# Nanobody mutations against a ribonuclease P protein component

The target was the ribonuclease P protein component from unclassified Elusimicrobiota.

Target sequence: MRQGLKFSGDFFDLYVRKRETDAVSSRLAVRVPKKSGNAVQRNRIKRLAREVFRCLRPNLKASADLLVLVRPKPGASTVSYSRMEENFTELCRNSGLLP

Starting nanobody, numbered sequentially rather than by an antibody scheme: QVQLVESGGGLVQPGGRLRLSCAASGFTFSNAYMQWYRQSPGTERELVAAITPFFGRTDYGDSVKGRFTISRDNAKTTVYLEMNSLKPEDTATYYCSARANFREYWGRGTQVTVSS

The predicted pose of the binder on its target:
Amino acid sequence: MRQGLKFSGDFFDLYVRKRETDAVSSRLAVRVPKKSGNAVQRNRIKRLAREVFRCLRPNLKASADLLVLVRPKPGASTVSYSRMEENFTELCRNSGLLP
Amino acid sequence: QVQLVESGGGLVQPGGRLRLSCAASGFTFSNAYMQWYRQSPGTERELVAAITPFFGRTDYGDSVKGRFTISRDNAKTTVYLEMNSLKPEDTATYYCSARANFREYWGRGTQVTVSS
């Protein structure tokens, strides 16, 4: 189920729904399709996405609900931490959540 | 226009060290994901090191972990590669690469040769 505006990266889409108030923290959901990798790879990419989000959350300019949807393609779950951070931060910038 | 200019390559003996520099211009350097790649004749380019723009986190290829260090200086718009304990297997052309706004840019490369 999609929420908010879609911003596309190299191996996942970011859906951003800005909240009407900044009184609550931003939230992240991560969806990783089985086609994107084996169970170990898929669990790893979930952890990477959550770790990047945890580090980024204090820097976001607005409170938002975020959904990371990894593409249903072989290999989409094999990226490094640095590639996850690069993609995530660029998409947050494109959506207006980072400067 | 985007420019990436590598320097610091050369001939060095095994066990030696080198420091590569990549001077960058034509984009907002502080937002860019910076990388070093290398390539020997007959092989595919391989990632050597990468550094993220926001938190400065680094990744390294398995063959260079513990020997090479990537760093960046946003004030000088320059990325560095400190290469220690060099081996003949490190002989390659080293390329600086930048990703900004999902576009990828490459420098012309600098040759590193590790030989007696």

All structures and outcomes reflect a prediction model's view of the interface, not laboratory measurements.

## A to S at position 100

Mutating A to S at position 100 improved predicted target engagement relative to the starting design. This CDR3 residue only grazed target E90 in either form, and elsewhere binder R57 lost its salt bridge to target E51. The contacts did not explain the gain. This candidate became the running best.

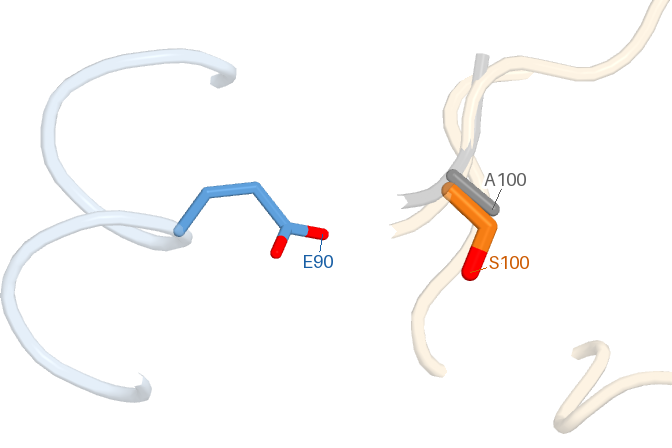
A to S at position 100 near target E90, with the old side chain gray, the new one orange and target residues blue. Throughout, dashed lines are the polar contacts of just the one model drawn; the text follows the consensus of the predictions, so the two can differ.

## Y to D at position 33 and F to N at position 102

Bearing Y to D at position 33 and F to N at position 102, the binder was predicted to bind far less strongly, with no reliable pose. In CDR1, Y33 had hydrogen-bonded to target S82 and rested against S82, R83 and E86. In CDR3, F102 had lain against target G9, D10, N87, E90 and L91. Losing either ring could have been responsible, and neither mutation was kept.

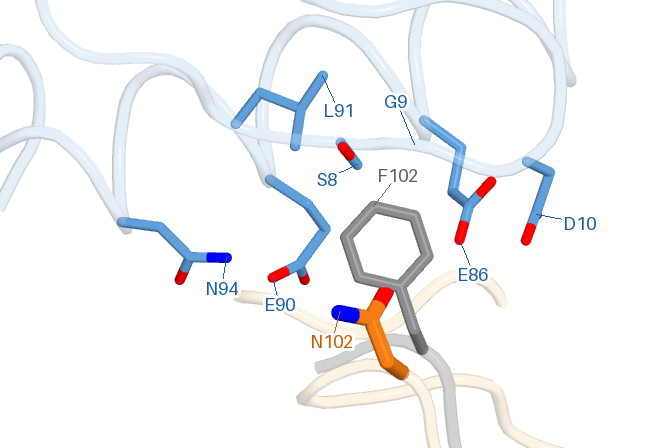
F to N at position 102, overlaid on the earlier pose near target G9, D10, E90 and L91.

## F to Y at position 102

Following F to Y at position 102, predicted binding was sharply reduced, and the model could not place the binder with confidence. Tyrosine adds only a hydroxyl, so the site beside target G9 and L91 may have lacked room or a partner for that group. F102 was retained.

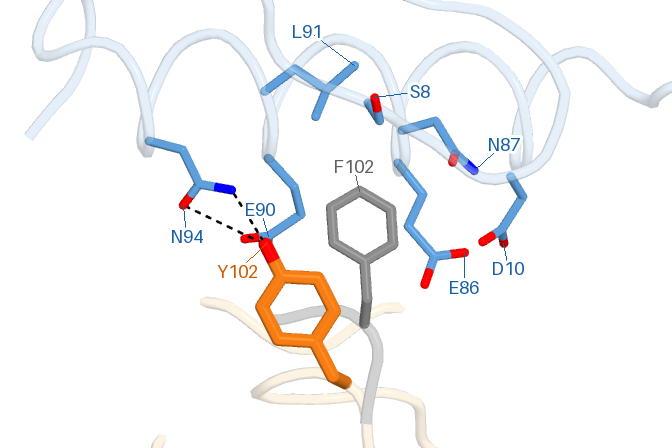
F to Y at position 102, with target D10, N87, E90 and L91.

## N to H at position 101 and F to K at position 102

N to H at position 101 and F to K at position 102 greatly worsened predicted affinity and left the pose uncertain. In the running best, CDR3 residue N101 only brushed target E90 and N94. Lysine offered a positive charge near target D10 and E90 but probably substituted poorly for a flat ring. The two effects could not be separated, and both mutations were dropped.

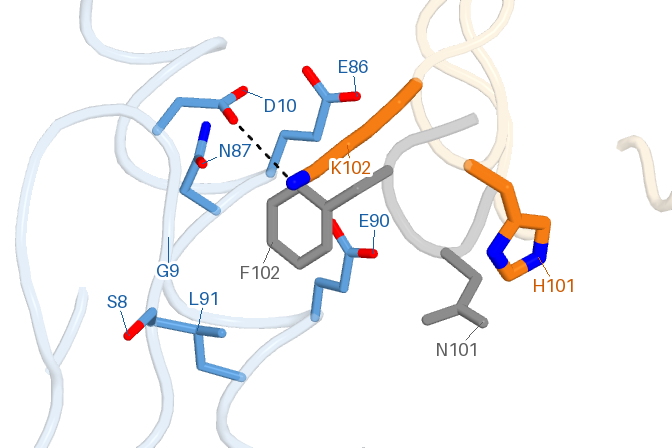
N to H at position 101 and F to K at position 102, with target D10, N87, E90 and L91.

## F to Y at position 54

When F was changed to Y at position 54, predicted binding stayed about level. In CDR2, F54 had contacted target L56, N59 and L98. Tyrosine kept the first two contacts, lost the third and formed no hydrogen bond, suggesting that its hydroxyl was tolerated but unused. The running best was unchanged.

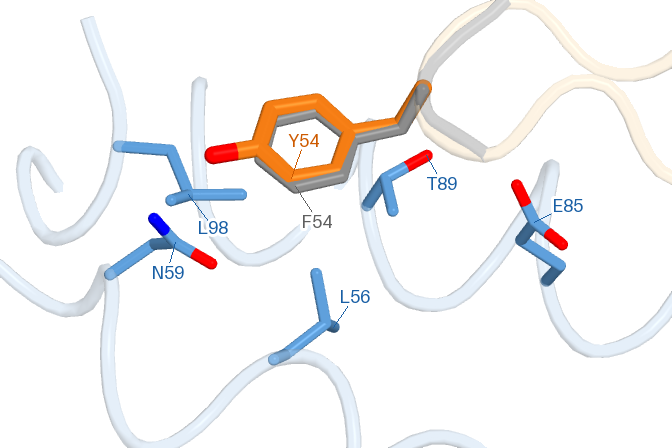
F to Y at position 54, with target L56, N59 and L98.

## F to V at position 102

With F to V at position 102, the binder appeared far weaker in the prediction and had no dependable pose. Valine is nonpolar but short, and probably could not span the surface from target G9 to L91. It was not adopted.

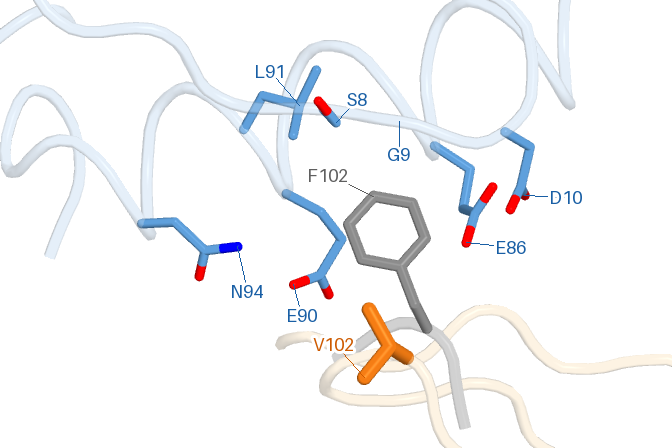
F to V at position 102, overlaid on the earlier pose near target G9, E90 and L91.

## F to V at position 55

Mutating F to V at position 55 greatly reduced predicted engagement, and no convincing pose emerged. CDR2 residue F55 had nestled against target C55, L56 and E85, with a backbone hydrogen bond to E85. Valine could in principle make that bond too, so lost nonpolar surface was the likelier cause. F55 stayed.

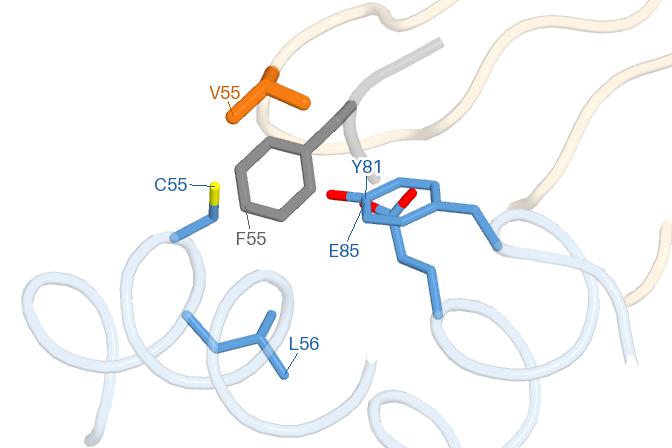
F to V at position 55, with target C55, L56, Y81 and E85.

## N to G at position 101

Bearing N to G at position 101, the binder was predicted to bind less strongly. A backbone hydrogen bond to target E90 replaced the light contacts with E90 and N94, which did not account for the decline. Glycine may have loosened the loop next to binder F102, and it was not kept.

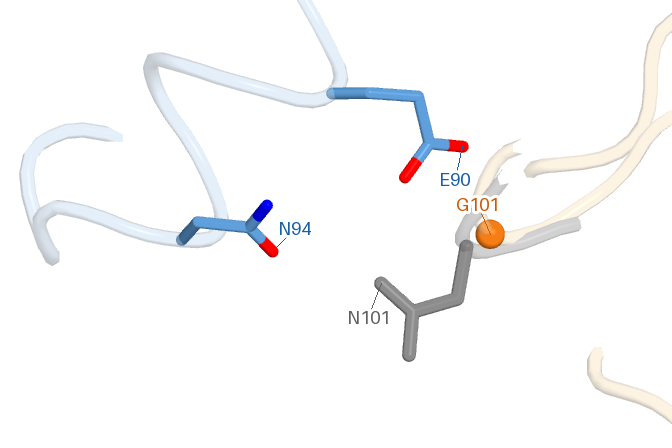
N to G at position 101, with target E90 and N94.

## Y to N at position 33 and F to I at position 54

Following Y to N at position 33 and F to I at position 54, computed binding fell steeply and the pose became unreliable. Asparagine lacked the ring that had covered target S82, R83 and E86, while isoleucine offered less surface toward target L56 and L98. Either loss may have mattered, and the pair was discarded.

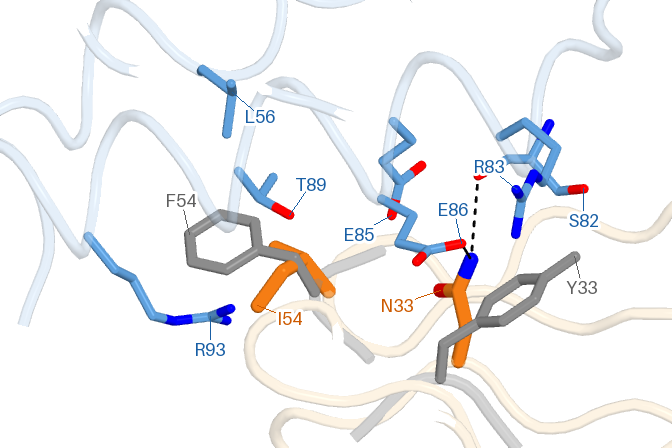
Y to N at position 33 and F to I at position 54, with target L56, S82, R83 and E86.

## P to A at position 53 and F to Y at position 54

P to A at position 53 and F to Y at position 54 greatly improved predicted affinity. In CDR2, P53 had made no consistent contact, and A53 only skimmed target E85. Y54 kept the contacts with target L56, N59 and L98, added T89, and formed a hydrogen bond to N59 and a backbone hydrogen bond to E85.

Because tyrosine alone had been neutral, removing the rigid proline may have let the loop seat it better. Alanine was never tested alone. This candidate became the running best, carrying S100, A53 and Y54.

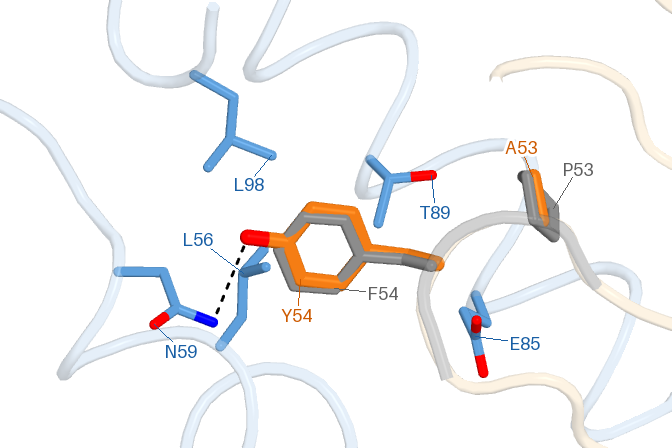
P to A at position 53 and F to Y at position 54, with target L56, N59, E85, T89 and L98.

## R to L at position 57

When R was changed to L at position 57, predicted binding dropped steeply. CDR2 residue R57 had lain against target Y81 and hydrogen-bonded to it, a bond that leucine's side chain cannot make. The binder took a different pose, with L57 against target R47 and L48, suggesting that arginine had helped fix its orientation. R57 was retained.

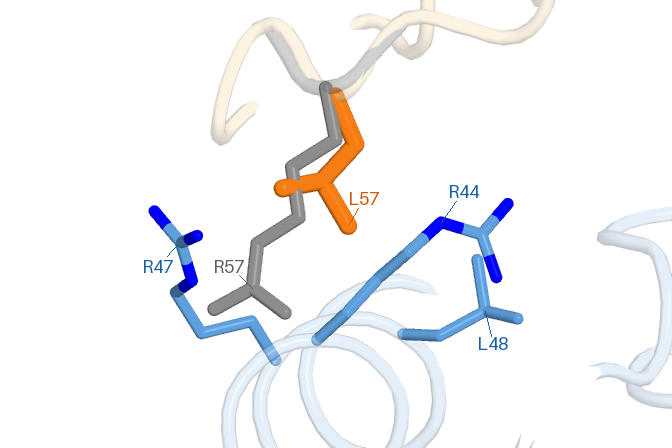
R to L at position 57, with the old binder overlaid on the new pose near target R44, R47 and L48.

## N to S at position 31 and D to Q at position 59

With N to S at position 31 and D to Q at position 59, the binder appeared much weaker in the model and lacked a trustworthy pose. In CDR1, N31 had contacted and hydrogen-bonded to target R93. In CDR2, D59 had hydrogen-bonded to target S80 and S82, including the S82 backbone. Shortening the first side chain or lengthening and neutralizing the second could have disrupted these bonds. Neither mutation was kept.

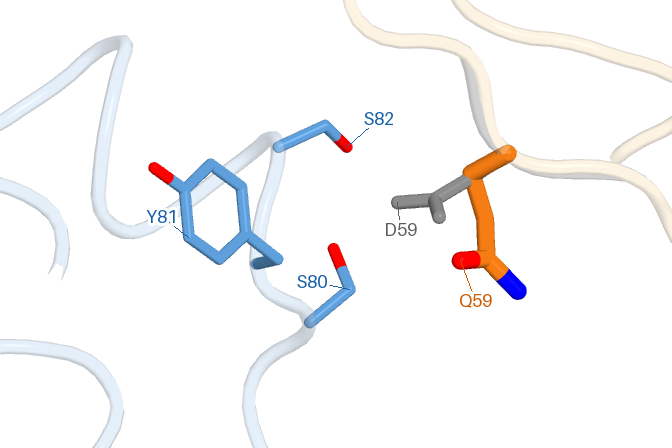
D to Q at position 59, overlaid on the earlier pose near target S80, Y81 and S82.

## T to A at position 52 and S to A at position 100

Mutating T to A at position 52 and S to A at position 100 left predicted engagement comparable to the running best. In CDR2, A52 still touched target S82 and E85 but lost threonine's hydrogen bond to E85. Binder G56 gained a backbone hydrogen bond to E85 and binder R57 a contact with it, perhaps compensating. Position 100 had no persistent contact in either form. The running best stood.

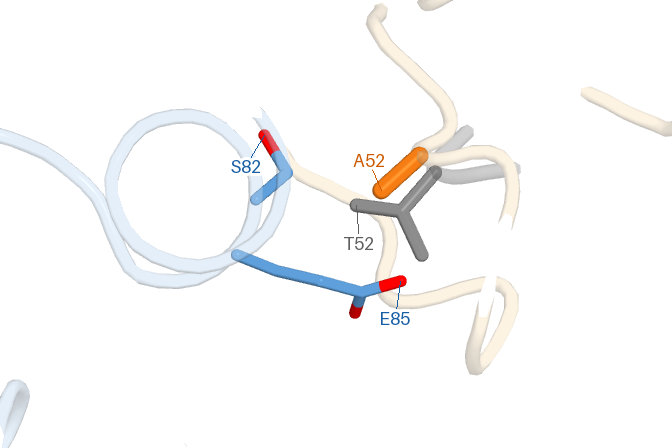
T to A at position 52, with target S82 and E85.

## Y to H at position 54 and F to Y at position 55

Bearing Y to H at position 54 and F to Y at position 55, the binder was predicted to bind less strongly. Its pose changed, and both rings left the patch around target L56. H54 met target E90, while Y55 met E86 and E90 and made a backbone hydrogen bond to E90. The more polar pair may have suited the original patch poorly, and it was dropped.

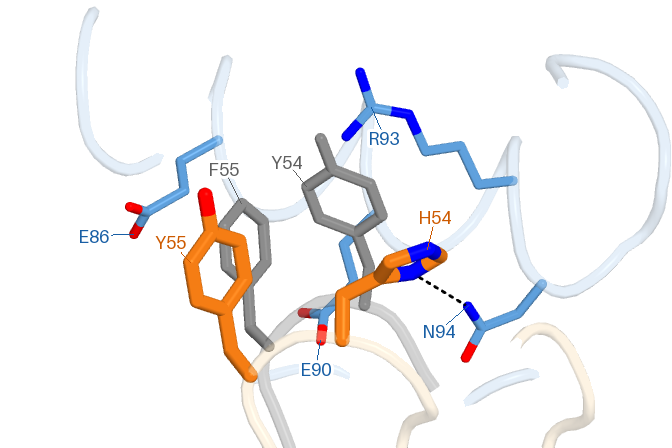
Y to H at position 54 and F to Y at position 55, with the old binder overlaid on the new pose near target E86 and E90.

## Y to Q at position 33 and R to S at position 99

Following Y to Q at position 33 and R to S at position 99, predicted binding was greatly reduced, with no credible pose. CDR3 residue R99 had formed salt bridges with target D10 and E86, despite the nearby positive charge of target R83. Serine could not replace these, and glutamine lacked the ring of binder Y33. Either could explain the result, and both were discarded.

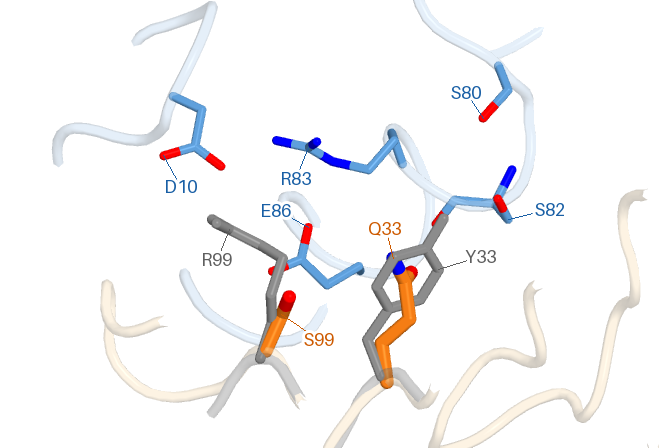
Y to Q at position 33 and R to S at position 99, overlaid on the earlier pose near target D10, S82, R83 and E86.

## G to K at position 56 and F to H at position 102

G to K at position 56 and F to H at position 102 markedly worsened predicted affinity. Position 56, in CDR2, only grazed target E85 before and after. H102 hydrogen-bonded to the backbone of target S8 and, through its own backbone, to E90, but of phenylalanine's packing partners it kept only E90. The new bonds may not have offset that loss, although lysine could also have strained CDR2. Neither mutation was adopted.

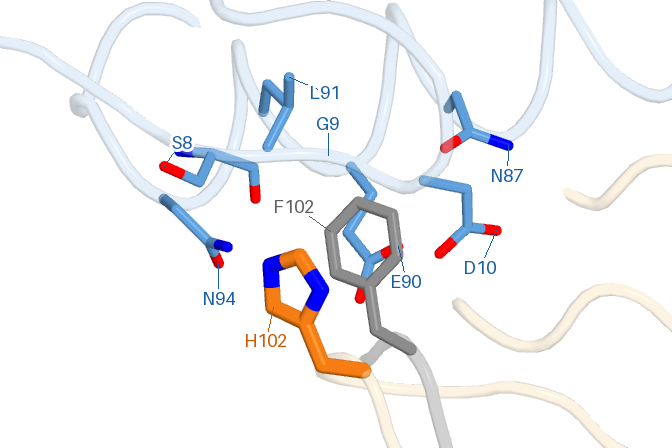
F to H at position 102, with target S8, G9, D10, N87, E90 and L91.

## R to K at position 103

When R was changed to K at position 103, predicted binding held about steady. Neither side chain at this CDR3 position made lasting contact with the target, and the charge was preserved, consistent with a neutral exchange. The running best kept R103.

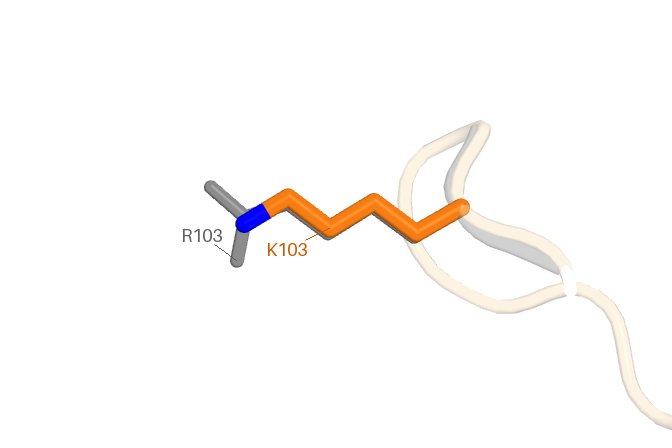
R to K at position 103, with no target residue close enough to be drawn.

## F to E at position 55 and F to Y at position 102

With F to E at position 55 and F to Y at position 102, the modelled binder appeared far weaker and could not be placed reliably. Glutamate would bring a negative charge to a site lined by target C55, L56 and the acidic E85. However, Y102 alone had already caused a large predicted loss, so glutamate's share was unknown. Both were dropped.

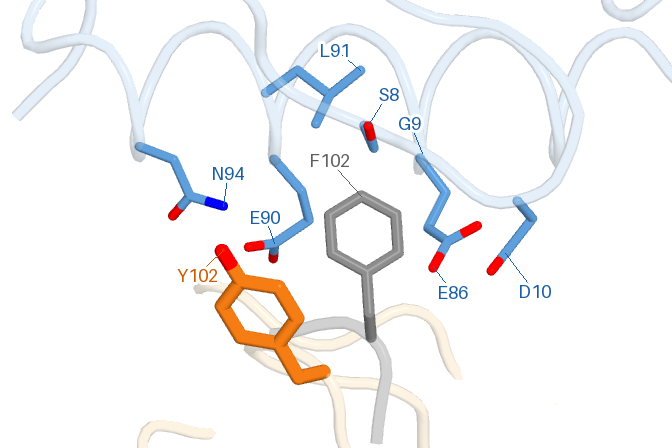
F to Y at position 102, overlaid on the earlier pose near target G9, D10, E90 and L91.

## F to I at position 102

Mutating F to I at position 102 sharply reduced predicted engagement. Isoleucine lost the contacts with target G9, D10, N87 and L91 and only brushed E90. As with valine, a nonpolar side chain without the ring's shape seemed insufficient. F102 was retained.

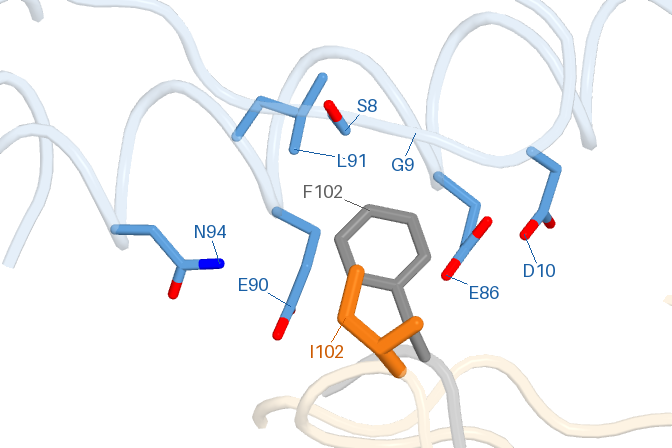
F to I at position 102, with target G9, D10, E90 and L91.

## The best design and what the predictions favored

The best design combined P to A at position 53, F to Y at position 54 and A to S at position 100. It was predicted to bind far better than the starting nanobody, with moderate confidence in the interface.

Final sequence: QVQLVESGGGLVQPGGRLRLSCAASGFTFSNAYMQWYRQSPGTERELVAAITAYFGRTDYGDSVKGRFTISRDNAKTTVYLEMNSLKPEDTATYYCSARSNFREYWGRGTQVTVSS

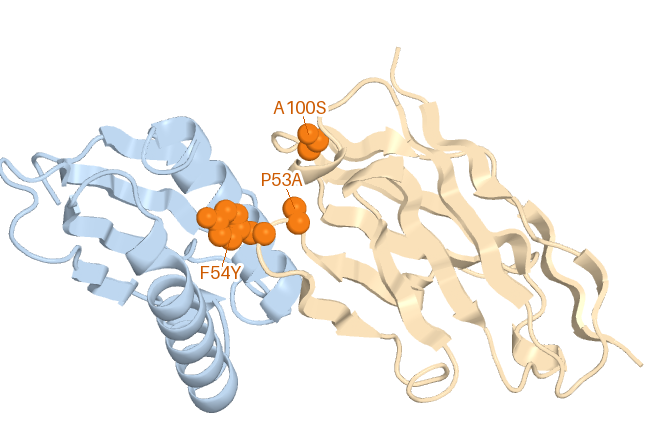
The whole final complex, with the target pale blue, the binder pale orange and side chains that differ from the start as orange spheres.

The predictions favored aromatic side chains at two sites. Binder F102 covered target G9, D10, N87, E90 and L91, and every candidate that replaced it fared far worse, including those with tyrosine, valine or isoleucine alone. Around target L56, the preference was for binder F55 beside Y54, with tyrosine helping only when alanine replaced proline at position 53.

Polar contacts surrounded these rings. Binder R57, hydrogen-bonded to target Y81, was clearly preferred to leucine. The predictions also supported keeping binder Y33 against target S82, R83 and E86, N31 at target R93, D59 at target S80 and S82, and R99 at target D10 and E86, although these four were mutated only in pairs.

Binder position 103 tolerated lysine, and positions 52 and 100 jointly tolerated alanine. The predictions argued against glycine at position 101, shrinking the side chain at position 55, and giving up the close fit of F102 for added polarity.